# Mutations in a minibinder against zebrafish NUDT18

The target was the 8-oxo-dGDP phosphatase NUDT18 from Danio rerio, and the binder was an 81-residue minibinder.

Target sequence: MDSQSSILEENLEKILRGEGLEFDSVAEQVDPVTLRKNVCYIVGAVIFNSKEEVLMVQEAKRECYGRWYLPAGRMEECESILEALQREVREEAGIDCQPITLLLVQEQGPRWVRFIFLAEETGGSLKTTAEADDESLQAHWWDRKSPLPLRAHDILSLIDAGLKYRRNPWFPVTQPVDFPCHVVCQRLFLTFISSRADADDRLWLLMSNNNTSHHPRLPIVVSFRTYISKAVSKLIEDCMPSSYISVHIRGILGVQHNGRIPGKTDGICFNTLVLLENTEEGAEIGSPPSLETDCYRWQEVTNQGLKAKIIERIKDGSVLPFQSL

Starting design: SEKVHIKIIVGGSPEEIREFLKRVSEIAKGKPDWVVVVRLGNRVHIIIQGDPEEVKKLAEEILRIARELGLKVEVEIEVEK

Predicted complex (target, then binder):
Amino acid sequence: MDSQSSILEENLEKILRGEGLEFDSVAEQVDPVTLRKNVCYIVGAVIFNSKEEVLMVQEAKRECYGRWYLPAGRMEECESILEALQREVREEAGIDCQPITLLLVQEQGPRWVRFIFLAEETGGSLKTTAEADDESLQAHWWDRKSPLPLRAHDILSLIDAGLKYRRNPWFPVTQPVDFPCHVVCQRLFLTFISSRADADDRLWLLMSNNNTSHHPRLPIVVSFRTYISKAVSKLIEDCMPSSYISVHIRGILGVQHNGRIPGKTDGICFNTLVLLENTEEGAEIGSPPSLETDCYRWQEVTNQGLKAKIIERIKDGSVLPFQSL
Amino acid sequence: SEKVHIKIIVGGSPEEIREFLKRVSEIAKGKPDWVVVVRLGNRVHIIIQGDPEEVKKLAEEILRIARELGLKVEVEIEVEK
């Protein structure tokens, strides 16, 4: 095993564990995104007490006055995602919390992203009506059965996801990691699995041929002007000759963000697991599709332990869900 | 020559999506147009690019399949320069 293969394997293991990697520059000049100018990030919390009642806040905003929702709000400048979550829960509900894991990442149109967390109460006390302000009127533990006028019903599936995860986690704890990024982008684990009846599966990853780096890198696609999920189709258009290609975005292995320098580190890198499912008949059975460019190459994963981990994540869907709204 | 992008978004149950994708792959086979299908959960984004006449024909077939399977459909049309 050469030193480049060993470095690649170490980096893949880090991403699988949710540790992230330093974000290298992208191949083309792309202006940094800026929070509250051209990107909007929302955090929301699912928090249960010992009775499995969920923390709810009563909205103070005119449009939804008196309606109930999860603690949630917009990220502010110079915050990490986790700091934003803790601040919003404290401001709206009076509760201190410790994030456990992301449950879901959502996007709505270009440059709107919402992070939903499972978290646990660590202190504070519920905000009462005597403490009502423009953030919220009060907070309450909801038994999930009693009638409660909800601001919106989208949170019901989020609450259910939180309960399910708390009882039986189906993907590794995944939290945002502290790495600066200047754009909204995805680092792609774009995979092809070759299956044969009489042999072990073979796994291929699409790798970038970046001449400025001494080791192989995973491709990065920028989502600056498109949905995060659509950026994958752009890469396929640029490099694969087949007239029909089907891919399945399985979910997110990790989220990288720093936020410390407004206008410079307001970006997010999603480490995204993608499976190439179907190709036109021109692709050979047992081989990944041909590439029409020298910007990328297919790299087989020959380390059996690493291969097994990646294939398991793909087949079992043991990844953080990602949803385009 | 001018090219057209059509984006079709469908949603449904896993079984419906699986059948939809099977039928789409069969009608897209061997076509000169370019089709990328991006699946994310129970939503599928289908991007078709090519000659306007061919893209229109393929999009109509895909929409017919979606309708037959009872899928929820959204369509966006973009024209490249």

Every structure and binding effect described here was computed rather than measured.

The site comprised a target strand from Y244 to I249, a neighbouring helix carrying K230, S233, I236 and E237, and the chain's end around F322. All target residues named here are numbered above 200, and lower numbers belong to the binder.

In the starting design, the binder's second strand paired with the target strand through backbone hydrogen bonds from V35, V37 and R39. Between them, W34 and V36 faced the target helix, while V38 and L40 lay against I249 and its surroundings. The binder's first helix rested on Y244, and E78 formed a salt bridge with K230.

## V38S

The first variant replaced V38, which sat against V247 and I249, with serine. The predicted effect was negative, and the starting design was kept. No reliable pose emerged, but a small polar side chain was probably a poor partner for two hydrophobic residues.

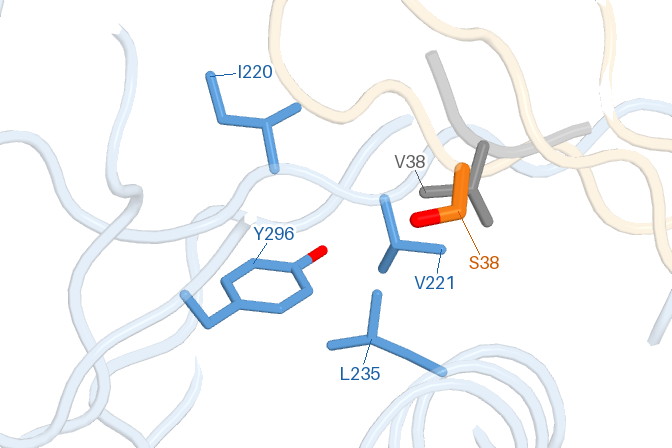
V38S is shown with the old binder laid onto the new pose, the old side chain in gray, the new one in orange and target residues I220, V221, L235 and Y296 in blue. Here and below, any dashes link polar atoms that lie close in one sampled model; some don't hold up in repeat predictions, and the text doesn't count them.

## R43N

On the binder's third strand, R43 grazed S324 and L325. Changing it to asparagine made the design less likely to bind, by the model, and the mutation was dropped. The variant could not be placed with confidence, and such light original contacts offered little explanation.

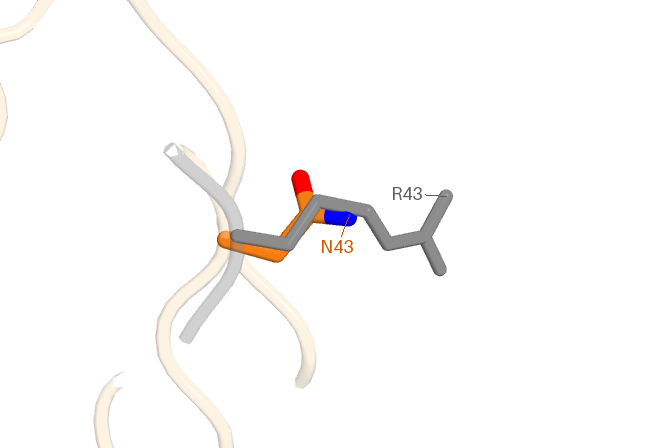
R43N is shown with the old binder laid onto the new pose and no target residue near enough to draw.

## V38I

V38, resting on V247 and I249, was next changed to isoleucine, which is one carbon larger. This variant came out ahead in the prediction and became the best design so far.

I38 kept both contacts and also reached K230. Elsewhere, I47 met K230 and L40 met S324, while the E78 salt bridge was lost. The extra carbon probably filled space between the target's strand and helix, where the hydrocarbon stem of a lysine can serve as a packing surface.

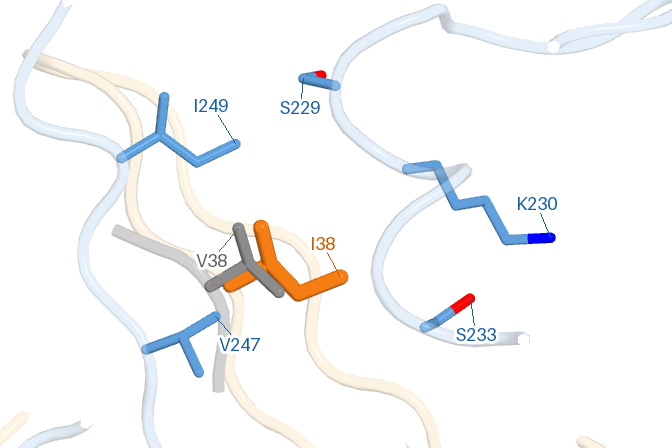
V38I is shown among target residues S229, K230, S233, V247 and I249.

## I38M

Methionine then replaced I38, which touched K230, V247 and I249. The predicted effect was strongly negative, so isoleucine stayed. The model found no dependable pose. Hydrophobicity alone was apparently insufficient here: valine and isoleucine branch at the beta carbon and favor strands, whereas methionine is long and flexible and, like serine, lacks that branch.

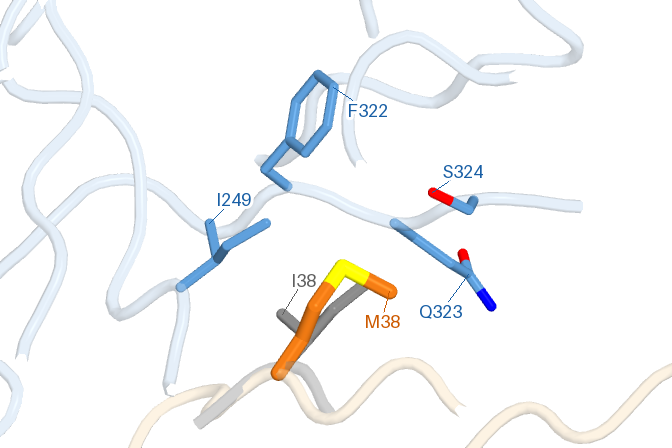
I38M is shown with target residues I249, F322, Q323 and S324, the old binder overlaid on the new pose.

## D33F

D33, in the loop before the binder's second strand, brushed P241, S242 and S243. With phenylalanine there, the design came out behind in the prediction and was set aside.

F33 only skimmed S243, and the pose shifted. K22 reached E281 and the A28 backbone bonded to S243, but V37 lost its backbone bond with I245, I38 left V247 and I249, and K3 approached the like-charged K234. The bulky ring may have favored a placement that disturbed the strand pairing.

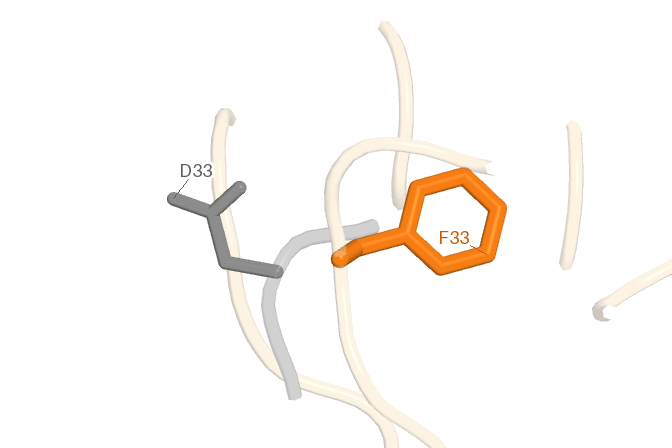
D33F is shown with the old binder overlaid on the new pose and no target residue within drawing range.

## S25V

In the binder's first helix, S25 lay against Y244 and was mutated to valine. By the model, this variant was far less likely to bind, and serine was retained. Its placement was uncertain, but a branched side chain may have crowded the tyrosine ring.

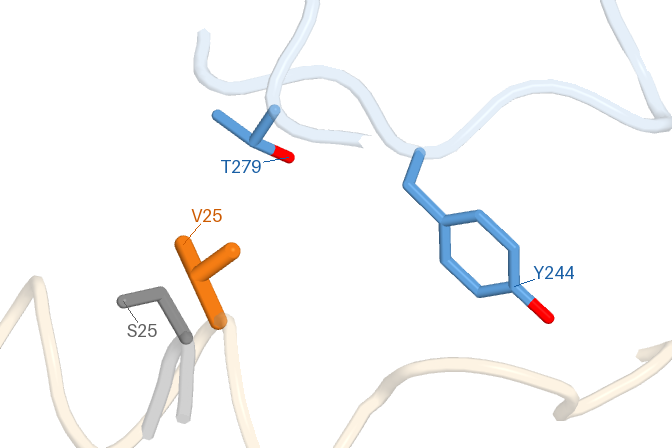
S25V is shown beside target residues Y244 and T279.

## D33V

The loop residue D33, at the fringe of P241, S242 and S243, was changed to valine. The predicted effect was strongly positive, and D33V joined V38I in the best design so far.

V33 made only glancing contact with S243, and L40 lost its contact with S324, so the contacts did not explain the gain. Since phenylalanine had done harm, removing the charge was not enough. A compact, branched residue may have steadied the entry into the pairing strand.

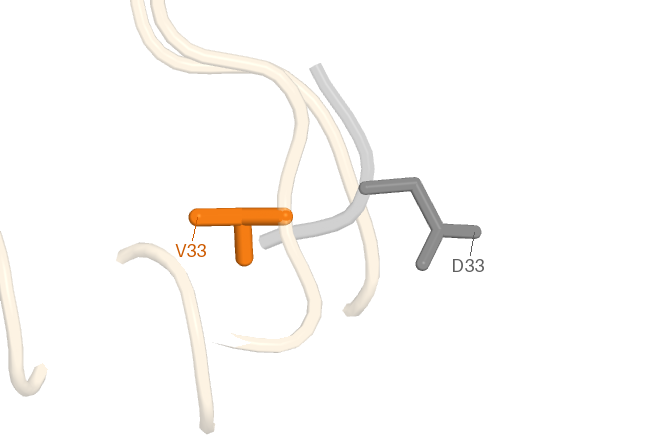
D33V is shown with no target residue close enough to draw.

## W34N, V37H and I47N

This variant combined three mutations. W34 had rested on I236 and E237, and I47 had grazed S233. V37 had touched Y244 and S246 while its backbone bonded to I245 and V247. The variant came out far behind in the prediction and was discarded.

No trustworthy pose was obtained. Making three hydrophobic positions more polar probably weakened the packing, perhaps within the binder too, but no single mutation could be blamed.

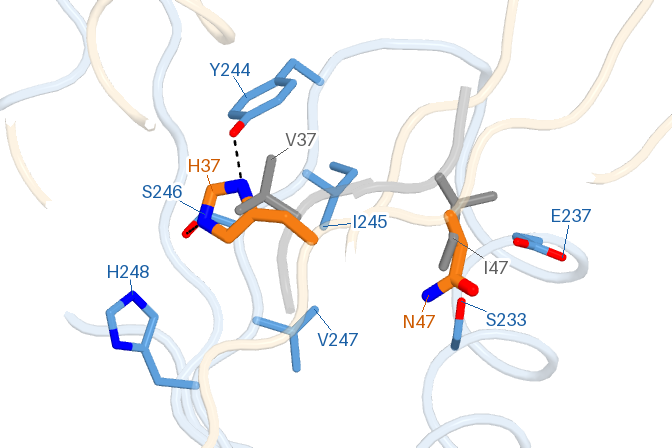
V37H and I47N are shown with target residues S233, E237 and Y244 through H248.

## K7T

K7, on the binder's first strand, had no consistent target contact. Replacing it with threonine left the prediction about level, and the mutation was not kept. T7 just reached K230. Elsewhere, K22 formed a salt bridge with E281, K29 bonded to the T279 backbone and L40 met S324, so added contacts did not guarantee a better design.

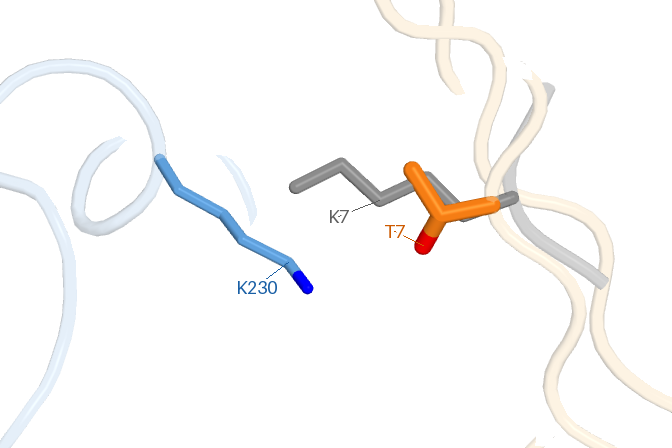
K7T is shown near target residue K230.

## G11E, K31L and I47V

Before these mutations, G11 had no steady target partner, K31 brushed S243 and I47 brushed S233. The combined predicted effect was roughly neutral, and none was carried forward.

The new residues behaved much like the old ones, which may explain the tolerance. K29 bonded to the T279 backbone, H45 met S229 and the E78 salt bridge with K230 returned, without net benefit.

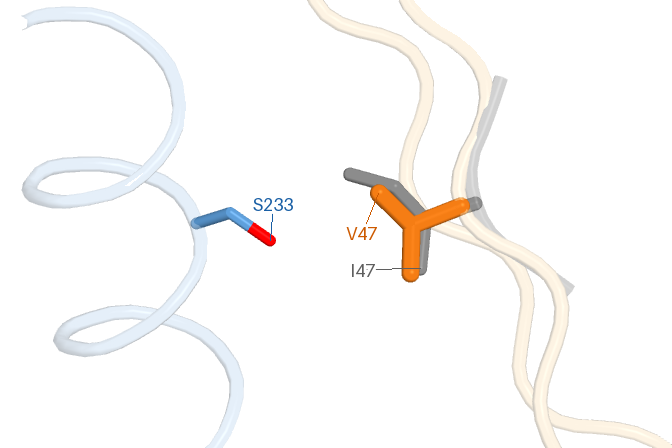
I47V is shown beside target residue S233.

## K7Q

K7, still without a steady target contact, was mutated to glutamine. The model rated this variant more likely to bind, making it the best design so far.

Q7 lay against K230 and formed a hydrogen bond with it. Glutamine probably suited the position because it offered a neutral amide with enough reach, whereas lysine carried the same charge as K230 and threonine was too short. K29 also bonded to the T279 backbone, although that bond had appeared earlier without a gain.

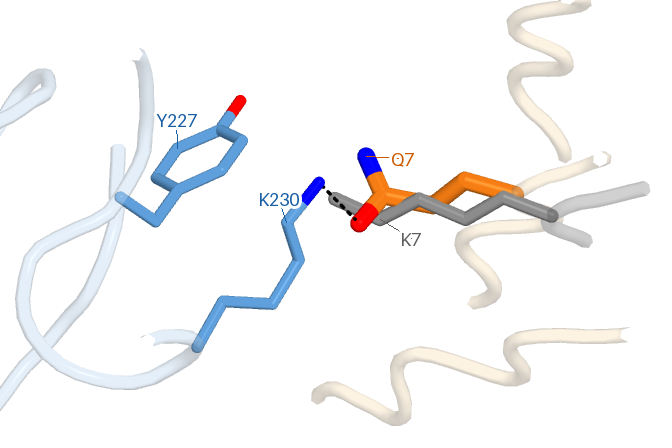
K7Q is shown with target residues Y227 and K230.

## K29T and R39S

Two long, basic side chains were shortened together. K29 had touched T279 and bonded to its backbone, while R39 had lain against H248 and paired with V247 and I249. The prediction hardly moved, and neither mutation was adopted.

T29 only grazed Y244 and T279. S39 kept the backbone pairing and added hydrogen bonds to H248 and the V247 backbone, and H45 met K230. Gains and losses may have cancelled.

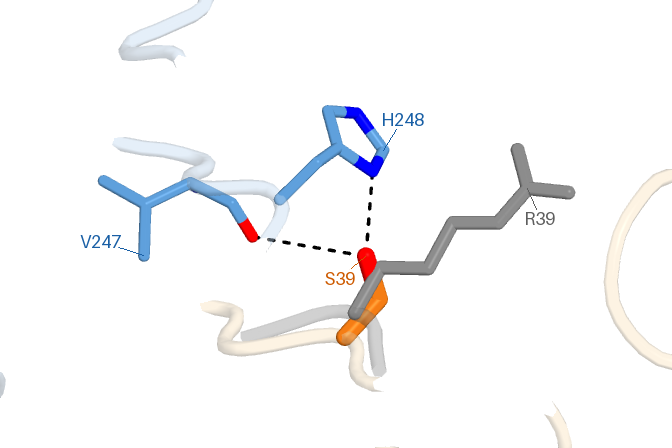
R39S is shown with target residues V247 and H248.

## Q49K and E74W

Q49, on the binder's third strand, formed a hydrogen bond with E237, while E74, on the fourth, had no regular target contact. With lysine and tryptophan in their places, the variant came out about even in the prediction and was not retained.

K49 made a salt bridge with E237, and W74 found no steady partner. R43 gained contacts with Y227 and L325, K29 moved from T279 to the E280 backbone, and S25 left Y244. These exchanges apparently offered no net advantage.

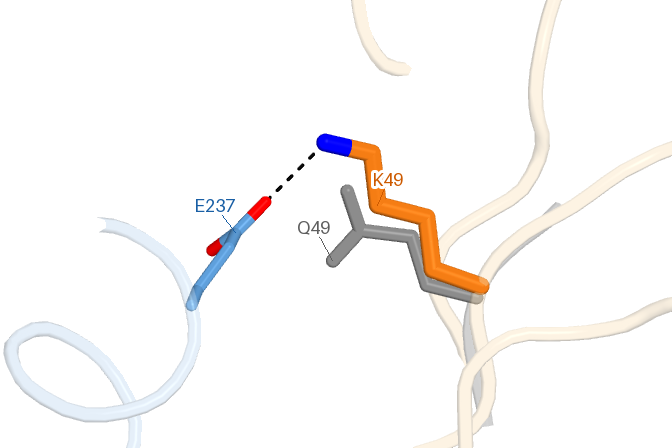
Q49K is shown beside target residue E237.

## V37F

Phenylalanine replaced V37, which sat against Y244 and S246 in the middle of the paired strand. The predicted effect was negative, and valine stayed.

F37 preserved the backbone bonds with I245 and V247 and still touched S246, but both it and S25 lost contact with Y244. The backbones of A28 and K29 bonded to that tyrosine instead, and H5 took over from Q7 beside K230. The larger ring probably disrupted the close fit around Y244.

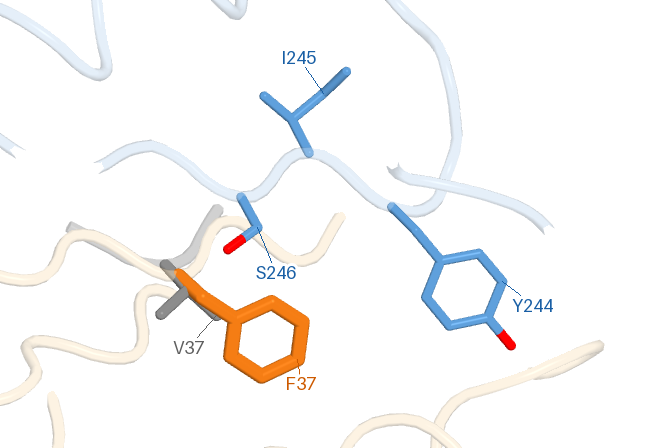
V37F is shown with target residues Y244, I245 and S246.

## The design carrying K7Q, D33V and V38I

The best design overall carried these three mutations and came out far ahead of the start in the prediction, with a confidently modelled interface.

Final design: SEKVHIQIIVGGSPEEIREFLKRVSEIAKGKPVWVVVIRLGNRVHIIIQGDPEEVKKLAEEILRIARELGLKVEVEIEVEK

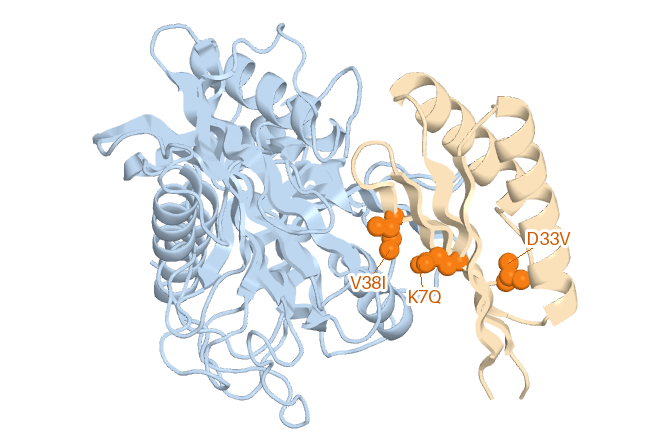
The whole final complex is shown with the target in pale blue, the binder in pale orange and the side chains that differ from the start as orange spheres.

For this target, the predictions favored a binder strand paired with S243 through I249 by the backbones of positions 35, 37 and 39, with hydrophobic W34, V36, I38 and L40 covering the adjacent surface. Position 38 did best with isoleucine, ahead of valine, serine and methionine. Around Y244, the compact S25 and V37 were preferred to larger replacements. At the edges, the predictions favored glutamine at position 7 to reach K230 and valine at position 33, while positions 29, 39 and 49 tolerated other polar residues in the combinations tried.

The predictions argued against phenylalanine at 33 or 37, valine at 25, asparagine in place of R43, and making positions 34, 37 and 47 polar together.